# Side-chain recognition between a minibinder and exodeoxyribonuclease-5

The target is exodeoxyribonuclease-5 (deoxyribonuclease V) from Bacteroidota, possibly a single domain of it: MILAFDTYYFDQKAKTVCLEFSQWNEDKNFKVYTEIIENVEEYIPGEFYKRELPCIVSLLNKIDLSTIDVIVVDGFVYLNDDQKFGLGGYLYEKLNKHIPIIGVAKTNFASIENNKKAIFRGDSKKPLYITSIGIDLEEAYKKVESMHGDFRMPTLLKELDRLTKENV

The starting binder has 90 residues: SLEDHLIVFMEAYKAKYKTPPADRARFREVMAEEFAKFRRWVESGGPGGTLRLVPLLDPLQRALARVLFAPDDDDEALDEFERQIAAMYQ

The predicted pose of the binder on its target:
């Protein structure tokens, strides 16, 4: 099984959504997990992961991880070529390196040259940027590239984003 | 370090995107303060020859301000911001 996470912040709260699905090309057969956490700290420049990581871990504690092969996060595993961790790197360590992490980002991080792959989907001139840990980068970006949809964002990642903003 | 400063600005876009438009004014103020810190650091002439970056400060500041005020789907603002960040590594 594959998990994909995203979080949205509003009124000192965080809404975390997780999609669980079985195949990378899936478009409509998925399970949804949702959690709203209150009293969330204000954004701290340069430490974005410190706000999002606890939200993901809290929702993960409600999921049976025995069938989970990989977790997808919105953002980066690495922030440079010297293994400086982003959100995905810290999540991998928090899970005791048991579950591979794939980071999918819409923005380029120029300090990453070799630990990142740009992929183009559909007719988009703007790539998605893929990072990974616990899984080979080539395998990771091919899996994300194969996700359902004819647009830059895979169908399920677009639905995930929509669900985080629903009823907020 | 240069990288640590640039990471702050690169993550600003992600934080903006995860914040409702009505709540973004304070976020923009915080980013202006962080840029002022960066400018002072560059202009101090510290180790690593930071003075070489002085001509790049105003273009980067304008690109950051533009991406923070842009609609969430303004790809040109994001592209320009990414170019200005990349120029700092040259």
């Amino acid at each position: 099984m594959i998990l994909a996470f995203d979080t949205y912040y509003f009124d000192q709260k965080a809404k975390t959504v997780c999609l669980e699905f079985s195949q990378w090309n899936e478009d409509k057969n998925f399970k949804v997990y949702t959690e709203i956490i209150e009293n969330v700290e204000e954004y701290i420049p340069g430490e974005f992961y410190k706000r999002e990581l606890p939200c993901i871990v809290s929702l993960l504690n409600k999921i049976d991880l025995s069938t989970i092969d990989v977790i997808v996060v919105d953002g980066f595993v690495y922030l440079n070529d010297d293994q400086k961790f982003g959100l995905g790197g810290y999540l991998y360590e928090k899970l005791n390196k048991h579950i591979p992490i794939i980071g999918v980002a819409k923005t380029n991080f120029a300090s990453i040259e070799n630990n990142k792959k740009a992929i183009f989907r559909g007719d988009s001139k703007k790539p998605l940027y893929i990072t990974s840990i616990g899984i080979d980068l080539e395998e990771a970006y091919k899996k994300v590239e194969s996700m359902h949809g004819d647009f830059r964002m895979p169908t399920l990642l677009k639905e995930l984003d929509r669900l985080t903003k629903e009823n907020v | 370090s240069l990288e640590d400063h640039l990471i702050v600005f690169m993550e600003a876009y992600k934080a903006k995107y995860k914040t409702p438009p009505a709540d973004r004014a304070r976020f923009r103020e915080v980013m202006a303060e962080e840029f002022a810190k960066f400018r002072r650091w560059v202009e101090s002439g510290g180790p690593g020859g930071t003075l070489r970056l002085v001509p790049l400060l105003d273009p980067l500041q304008r690109a950051l301000a533009r991406v923070l005020f842009a609609p969430d789907d303004d790809d040109e603002a994001l592209d320009e911001f990414e170019r200005q960040i990349a120029a700092m590594y040259q």

Binder helix 1 lies across target Tyr43, Phe48, Leu79 and Phe109 and reaches an acidic cluster of Asp6, Glu52 and Asp74. The following loop meets the target strand bearing Tyr8 to Phe10. Helix 2 rests against target Tyr43 and Pro45, while helix 4 meets Lys126 and the loop from Thr107 to Ser111.

All structures and binding effects here are computed, and only experiments could confirm them. Each design is compared with its parent, the best design so far, and edits always refer to binder residues.

## Helix 1 and the acidic cluster

The first design carries K14Q. The original lysine lies against target Phe48 and Asp74 and hydrogen-bonds to the Asp74 backbone. The modelled interface improves, and this design becomes the parent. Gln14 keeps Phe48 and exchanges Asp74 for Phe76, while binder Tyr17 loses its contacts with target Asp161 and Lys165. A neutral amide may suit these aromatic surroundings better than a charge that is costly to strip of water.

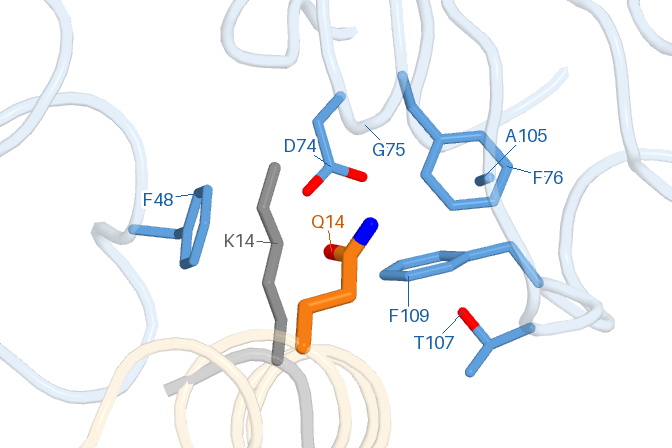
K14Q near target Phe48, Asp74 and Phe76, with the old side chain gray, the new one orange and target residues blue. The close-ups each come from a single predicted structure, whose polar contacts are dashed; the text counts only contacts that most of the models share.

In I7Y+T19W, the isoleucine being replaced nestles among target Leu79, Lys84 and Phe109, while the loop threonine only grazes Tyr8 and Tyr9. Predicted binding is greatly reduced, and no reliable bound arrangement emerges. Tyrosine may be too large for the isoleucine's niche, or tryptophan may crowd the strand; the pair leaves this open.

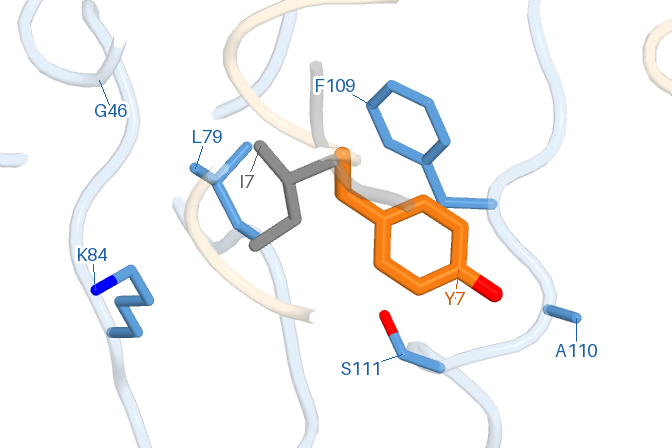
I7Y beside target Leu79, Lys84 and Phe109.

A12Y+K18I changes an alanine at the edge of target Tyr43 and a lysine that forms salt bridges with Asp6, Glu52 and Asp74. That lysine also hydrogen-bonds to the target's Thr7 and Tyr9 backbones and lies along Tyr9 and Phe48. The modelled interface deteriorates severely, leaving the binder's position uncertain. Depriving the acidic cluster of its positive partner is the likeliest cause, although added bulk at position 12 could contribute.

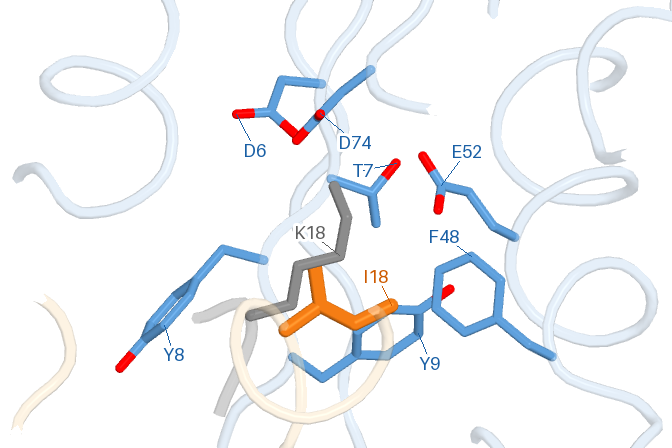
K18I with target Asp6, Tyr9, Phe48, Glu52 and Asp74.

## The strand-facing loop and helix 2

P20A+L60F replaces a loop proline resting on target Tyr8 and Phe10, and a helix 3 leucine with no lasting target contact. Predicted binding is essentially unchanged, so the parent stays. Ala20 keeps both aromatic neighbours and adds a main-chain hydrogen bond with target Tyr9, plausibly because alanine has the backbone NH that proline lacks. Binder Asp23 gains contact with target Phe10 and the Asp11 backbone, but binder Glu11 leaves Phe109 and Lys18 loses its bond to Thr7. Gains and losses may cancel.

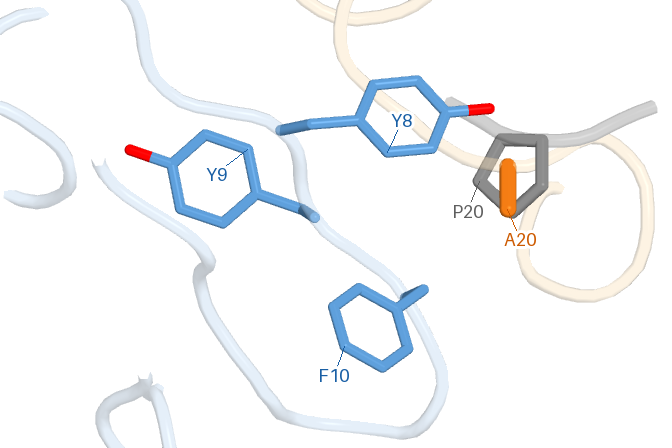
P20A against target Tyr8, Tyr9 and Phe10.

P20A+F27L pairs the same loop edit with a change in helix 2, where the phenylalanine contacts target Tyr43. Predicted binding is improved, and both edits pass into the new parent. Leu27 still meets Tyr43. The bonds to the Tyr9 and Asp11 backbones reappear, and binder Lys18 again releases Thr7, now also pressing against Asp74. Since P20A brings no net gain alongside L60F, a better fit of leucine may matter here, alone or together with the altered loop.

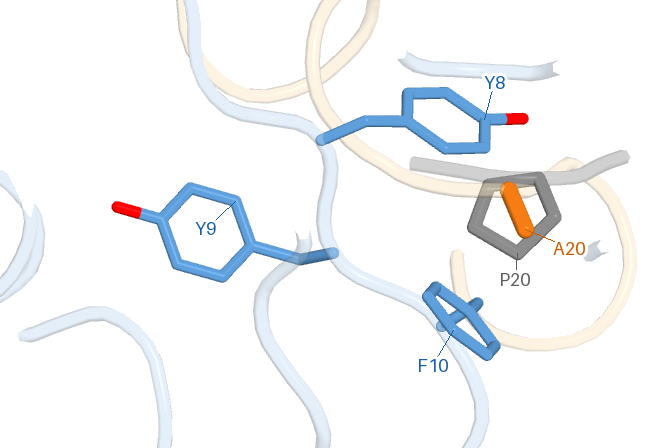
P20A, from P20A+F27L, beside target Tyr8, Tyr9 and Phe10.

R26K+A86I alters an arginine salt-bridged to target Glu42 and a helix 4 alanine that brushes Ala110. The modelled interface holds level, and neither edit is kept. Lys26 preserves the bridge, and Ile86 remains marginal despite its size. With only scattered shifts elsewhere, including a salt bridge from binder Asp75 to target Lys126, the chemistry appears largely equivalent.

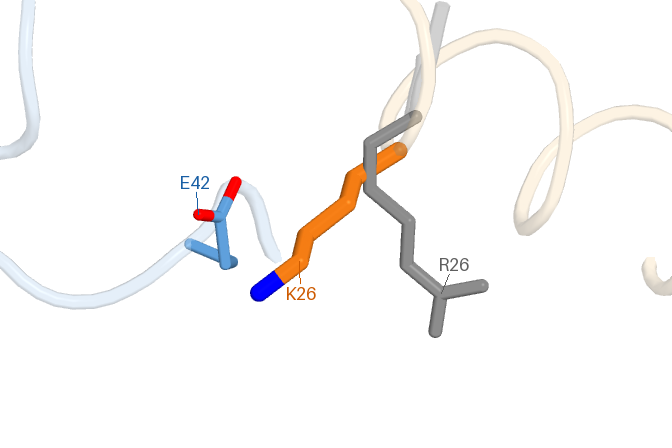
R26K opposite target Glu42.

## Helices 4 and 1 around the Thr107 loop

D75G+E82A trims two acids on helix 4. The aspartate touches target Lys126, and the glutamate lies against Asn108 and hydrogen-bonds to its backbone. The result is sharply reduced predicted binding, with no dependable placement of the binder. Alanine cannot reproduce the glutamate's hydrogen bond, and glycine tends to loosen helices, so either edit could be responsible.

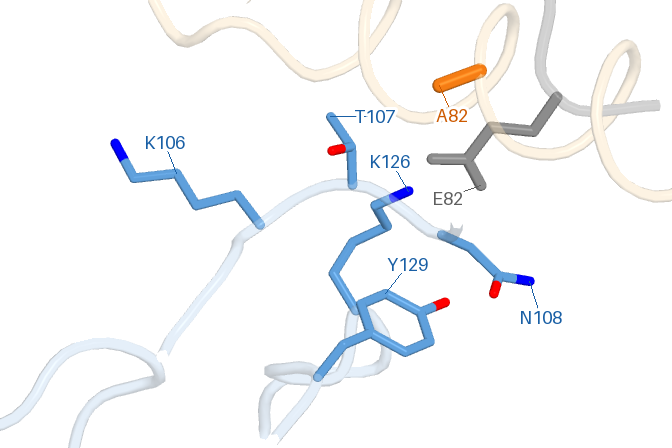
E82A laid onto the parent's pose, near target Thr107, Asn108 and Lys126.

On the same helix, L78F+I85T exchanges a leucine resting on target Thr107 and an isoleucine that scarcely reaches Ala110. The modelled interface deteriorates so far that new contacts cannot be assigned. A rigid ring may fit poorly against the target loop, or polar threonine may weaken the binder's own packing.

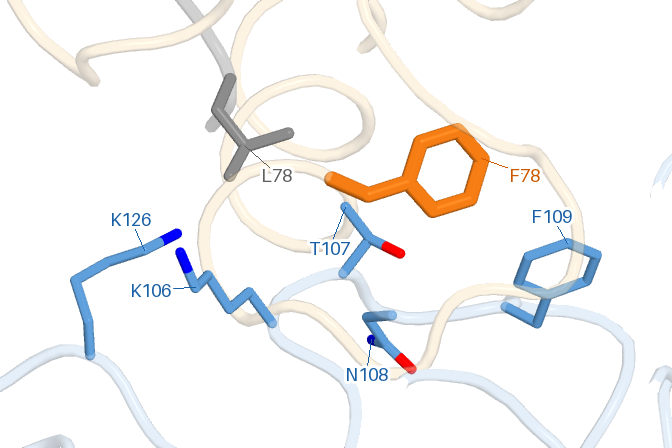
L78F laid onto the parent's pose, near target Lys106, Thr107 and Phe109.

I7E+D23L revisits the isoleucine among target Leu79, Lys84 and Phe109, and replaces the loop aspartate that touches Phe10 and bonds to the Asp11 backbone. Predicted binding is much reduced, and the model settles on no convincing complex. Glutamate would put a charge in a largely nonpolar niche, while leucine offers no side-chain hydrogen bond. Both designs that replace Ile7 fare badly, suggesting a need for its shape and nonpolar character, though neither isolates it.

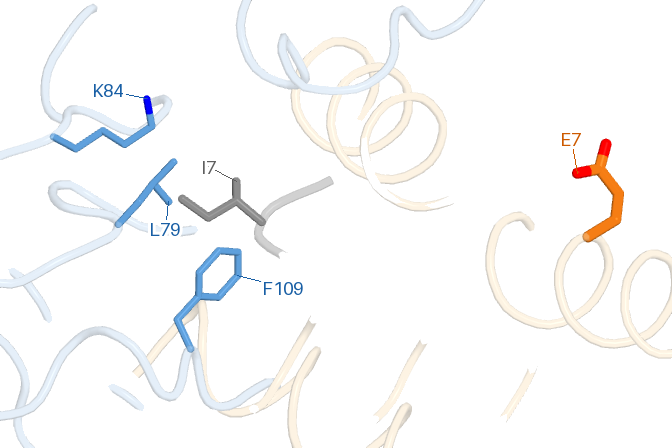
I7E laid onto the parent's pose, among target Leu79, Lys84 and Phe109.

## Contacts around Glu42, Phe109 and Lys126

Y13V+R26E shortens a helix 1 tyrosine lying on target Thr107 and reverses the charge of the arginine paired with Glu42. The modelled interface improves, making this the parent. Val13 hardly reaches Thr107, but binder Tyr17 now rests there. Binder Gln14 gains target Phe109 and Ile7 gains Ser111, while Val8 slips from Pro45. Glu26 sits near the like-charged Glu42, which does not explain a gain. The smaller valine may let helix 1 settle differently, but the credit cannot be divided.

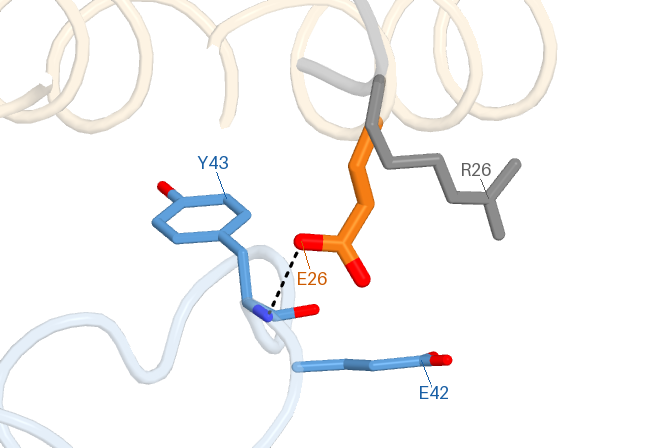
R26E beside target Glu42 and Tyr43.

M10S, a single edit, replaces a methionine leaning on target Phe109. There is no appreciable change in predicted binding, and methionine is retained. Serine still touches the ring, so a long nonpolar side chain seems unnecessary here.

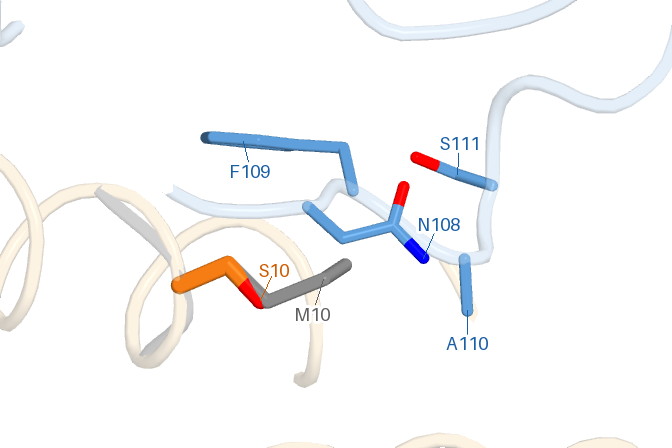
M10S near target Phe109, Ala110 and Ser111.

E26P+D79I removes the glutamate beside target Glu42 and a helix 4 aspartate salt-bridged to Lys126. The modelled interface is about as good as before, and the parent stands. Pro26 still touches Glu42, whereas Ile79 finds no consistent partner. Relief of repulsion could offset the lost bridge, or both charge interactions may simply be weak.

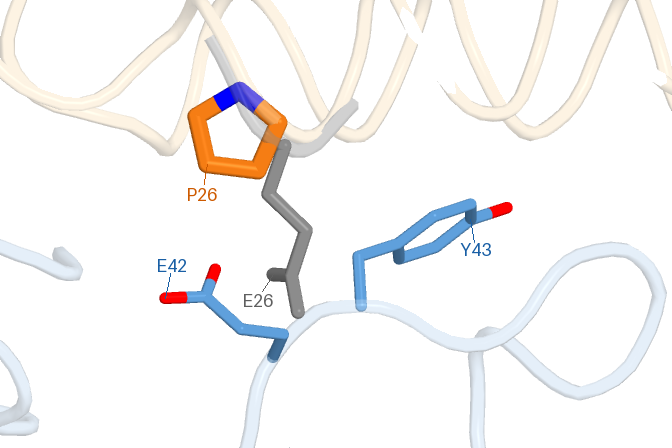
E26P next to target Glu42 and Tyr43.

V8L+D79Q changes the same bridging aspartate, along with a valine that skims target Tyr43, Pro45 and Gly46. Predicted binding again stays level, and the edits are set aside. Leu8 reaches Pro45, while Gln79 makes no lasting contact. Both replacements of Asp79 are tolerated, suggesting that its bridge contributes little, as is common for ion pairs exposed to water.

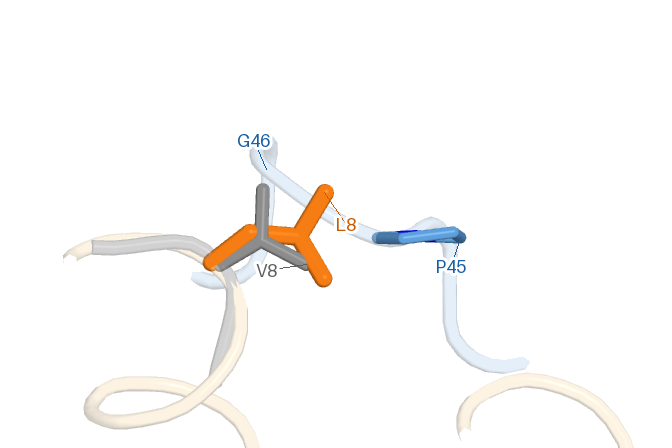
V8L facing target Pro45 and Gly46.

## Helix 1 and the adjoining loop

In A20S+D75N, the alanine being replaced contacts target Tyr8 and Phe10 and pairs with the Tyr9 backbone, and the aspartate touches Lys126. The modelled interface neither improves nor deteriorates appreciably, so the parent remains. Ser20 keeps the alanine's contacts and adds a backbone hydrogen bond to Tyr8, while Asn75 largely withdraws from Lys126. The extra bond may merely replace one to water, or balance the weaker contact.

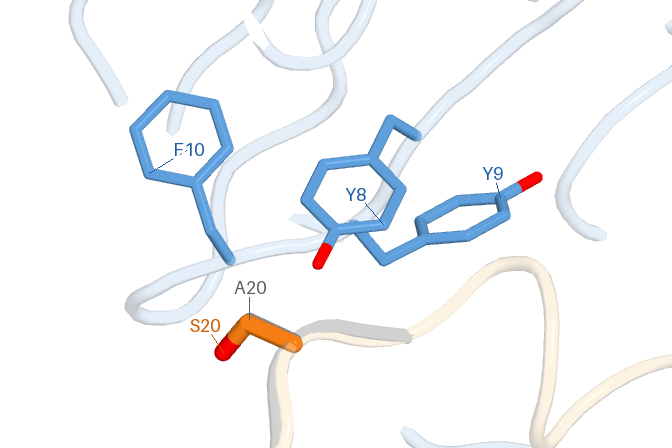
A20S alongside target Tyr8, Tyr9 and Phe10.

M10Q+E26A edits the methionine on target Phe109 and the glutamate near Glu42. Predicted binding is effectively unchanged, and neither edit is carried forward. Gln10 keeps Phe109 and bonds to the Ala110 backbone, Ala26 loses touch with the target, and binder Ile7 leaves Ser111. Removing the like-charge pair again brings no net benefit, so charge at position 26 probably matters little.

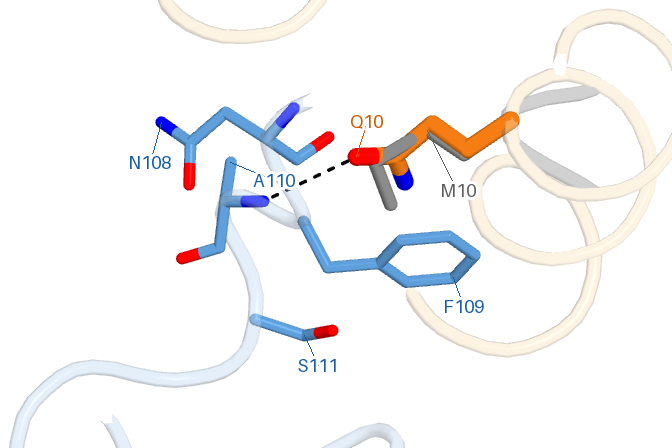
M10Q beside target Phe109, Ala110 and Ser111.

Y17K+T19I changes the neighbours of binder Lys18: a tyrosine resting on target Thr107 and a threonine in glancing contact with Tyr8, Tyr9 and Arg51. Predicted binding is drastically reduced, with no trustworthy bound geometry. Losing the ring may unseat the end of helix 1, or isoleucine may disturb the turn that follows Lys18.

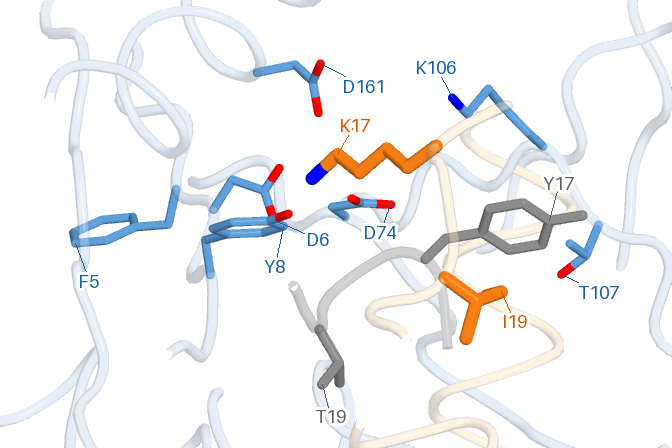
Y17K+T19I laid onto the parent's pose, near target Tyr8, Asp74, Thr107 and Asp161.

## The interface as a whole

The best design overall combines K14Q, P20A+F27L and Y13V+R26E, and its predicted binding is greatly improved over the start: SLEDHLIVFMEAVQAKYKTAPADRAELREVMAEEFAKFRRWVESGGPGGTLRLVPLLDPLQRALARVLFAPDDDDEALDEFERQIAAMYQ

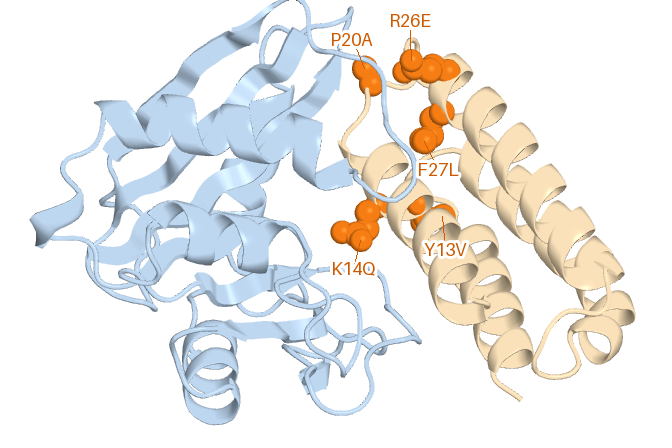
The final complex, with the target pale blue, the binder pale orange and side chains that differ from the start as orange spheres.

The predictions favor a binder that places Lys18 in the target's acidic cluster and supports it with neutral contacts: Gln14 against target Phe76 and Phe109, aliphatic Ile7 by Leu79, and aromatic Tyr17 on Thr107. On helix 4 they favor keeping Leu78 against target Thr107 and Glu82 bonded to the Asn108 backbone. In the loop, a small residue with a free backbone NH at position 20 can pair with target Tyr9, while Asp23 bonds to the Asp11 backbone. Smaller aliphatic residues at binder positions 13 and 27 accompany gains. Of these preferences, only Gln14 rests on a single edit; the others are inferred from pairs.

Binder positions 10, 26 and 79 accept varied chemistry, and salt bridges to target Glu42 or Lys126 appear dispensable. The predictions argue against removing the charge at position 18, putting a ring or an acid at 7, and introducing large hydrophobic residues at 19. They also disfavor the paired helix 4 edits that strip the side chains at 75 and 82, or enlarge 78 while making 85 polar.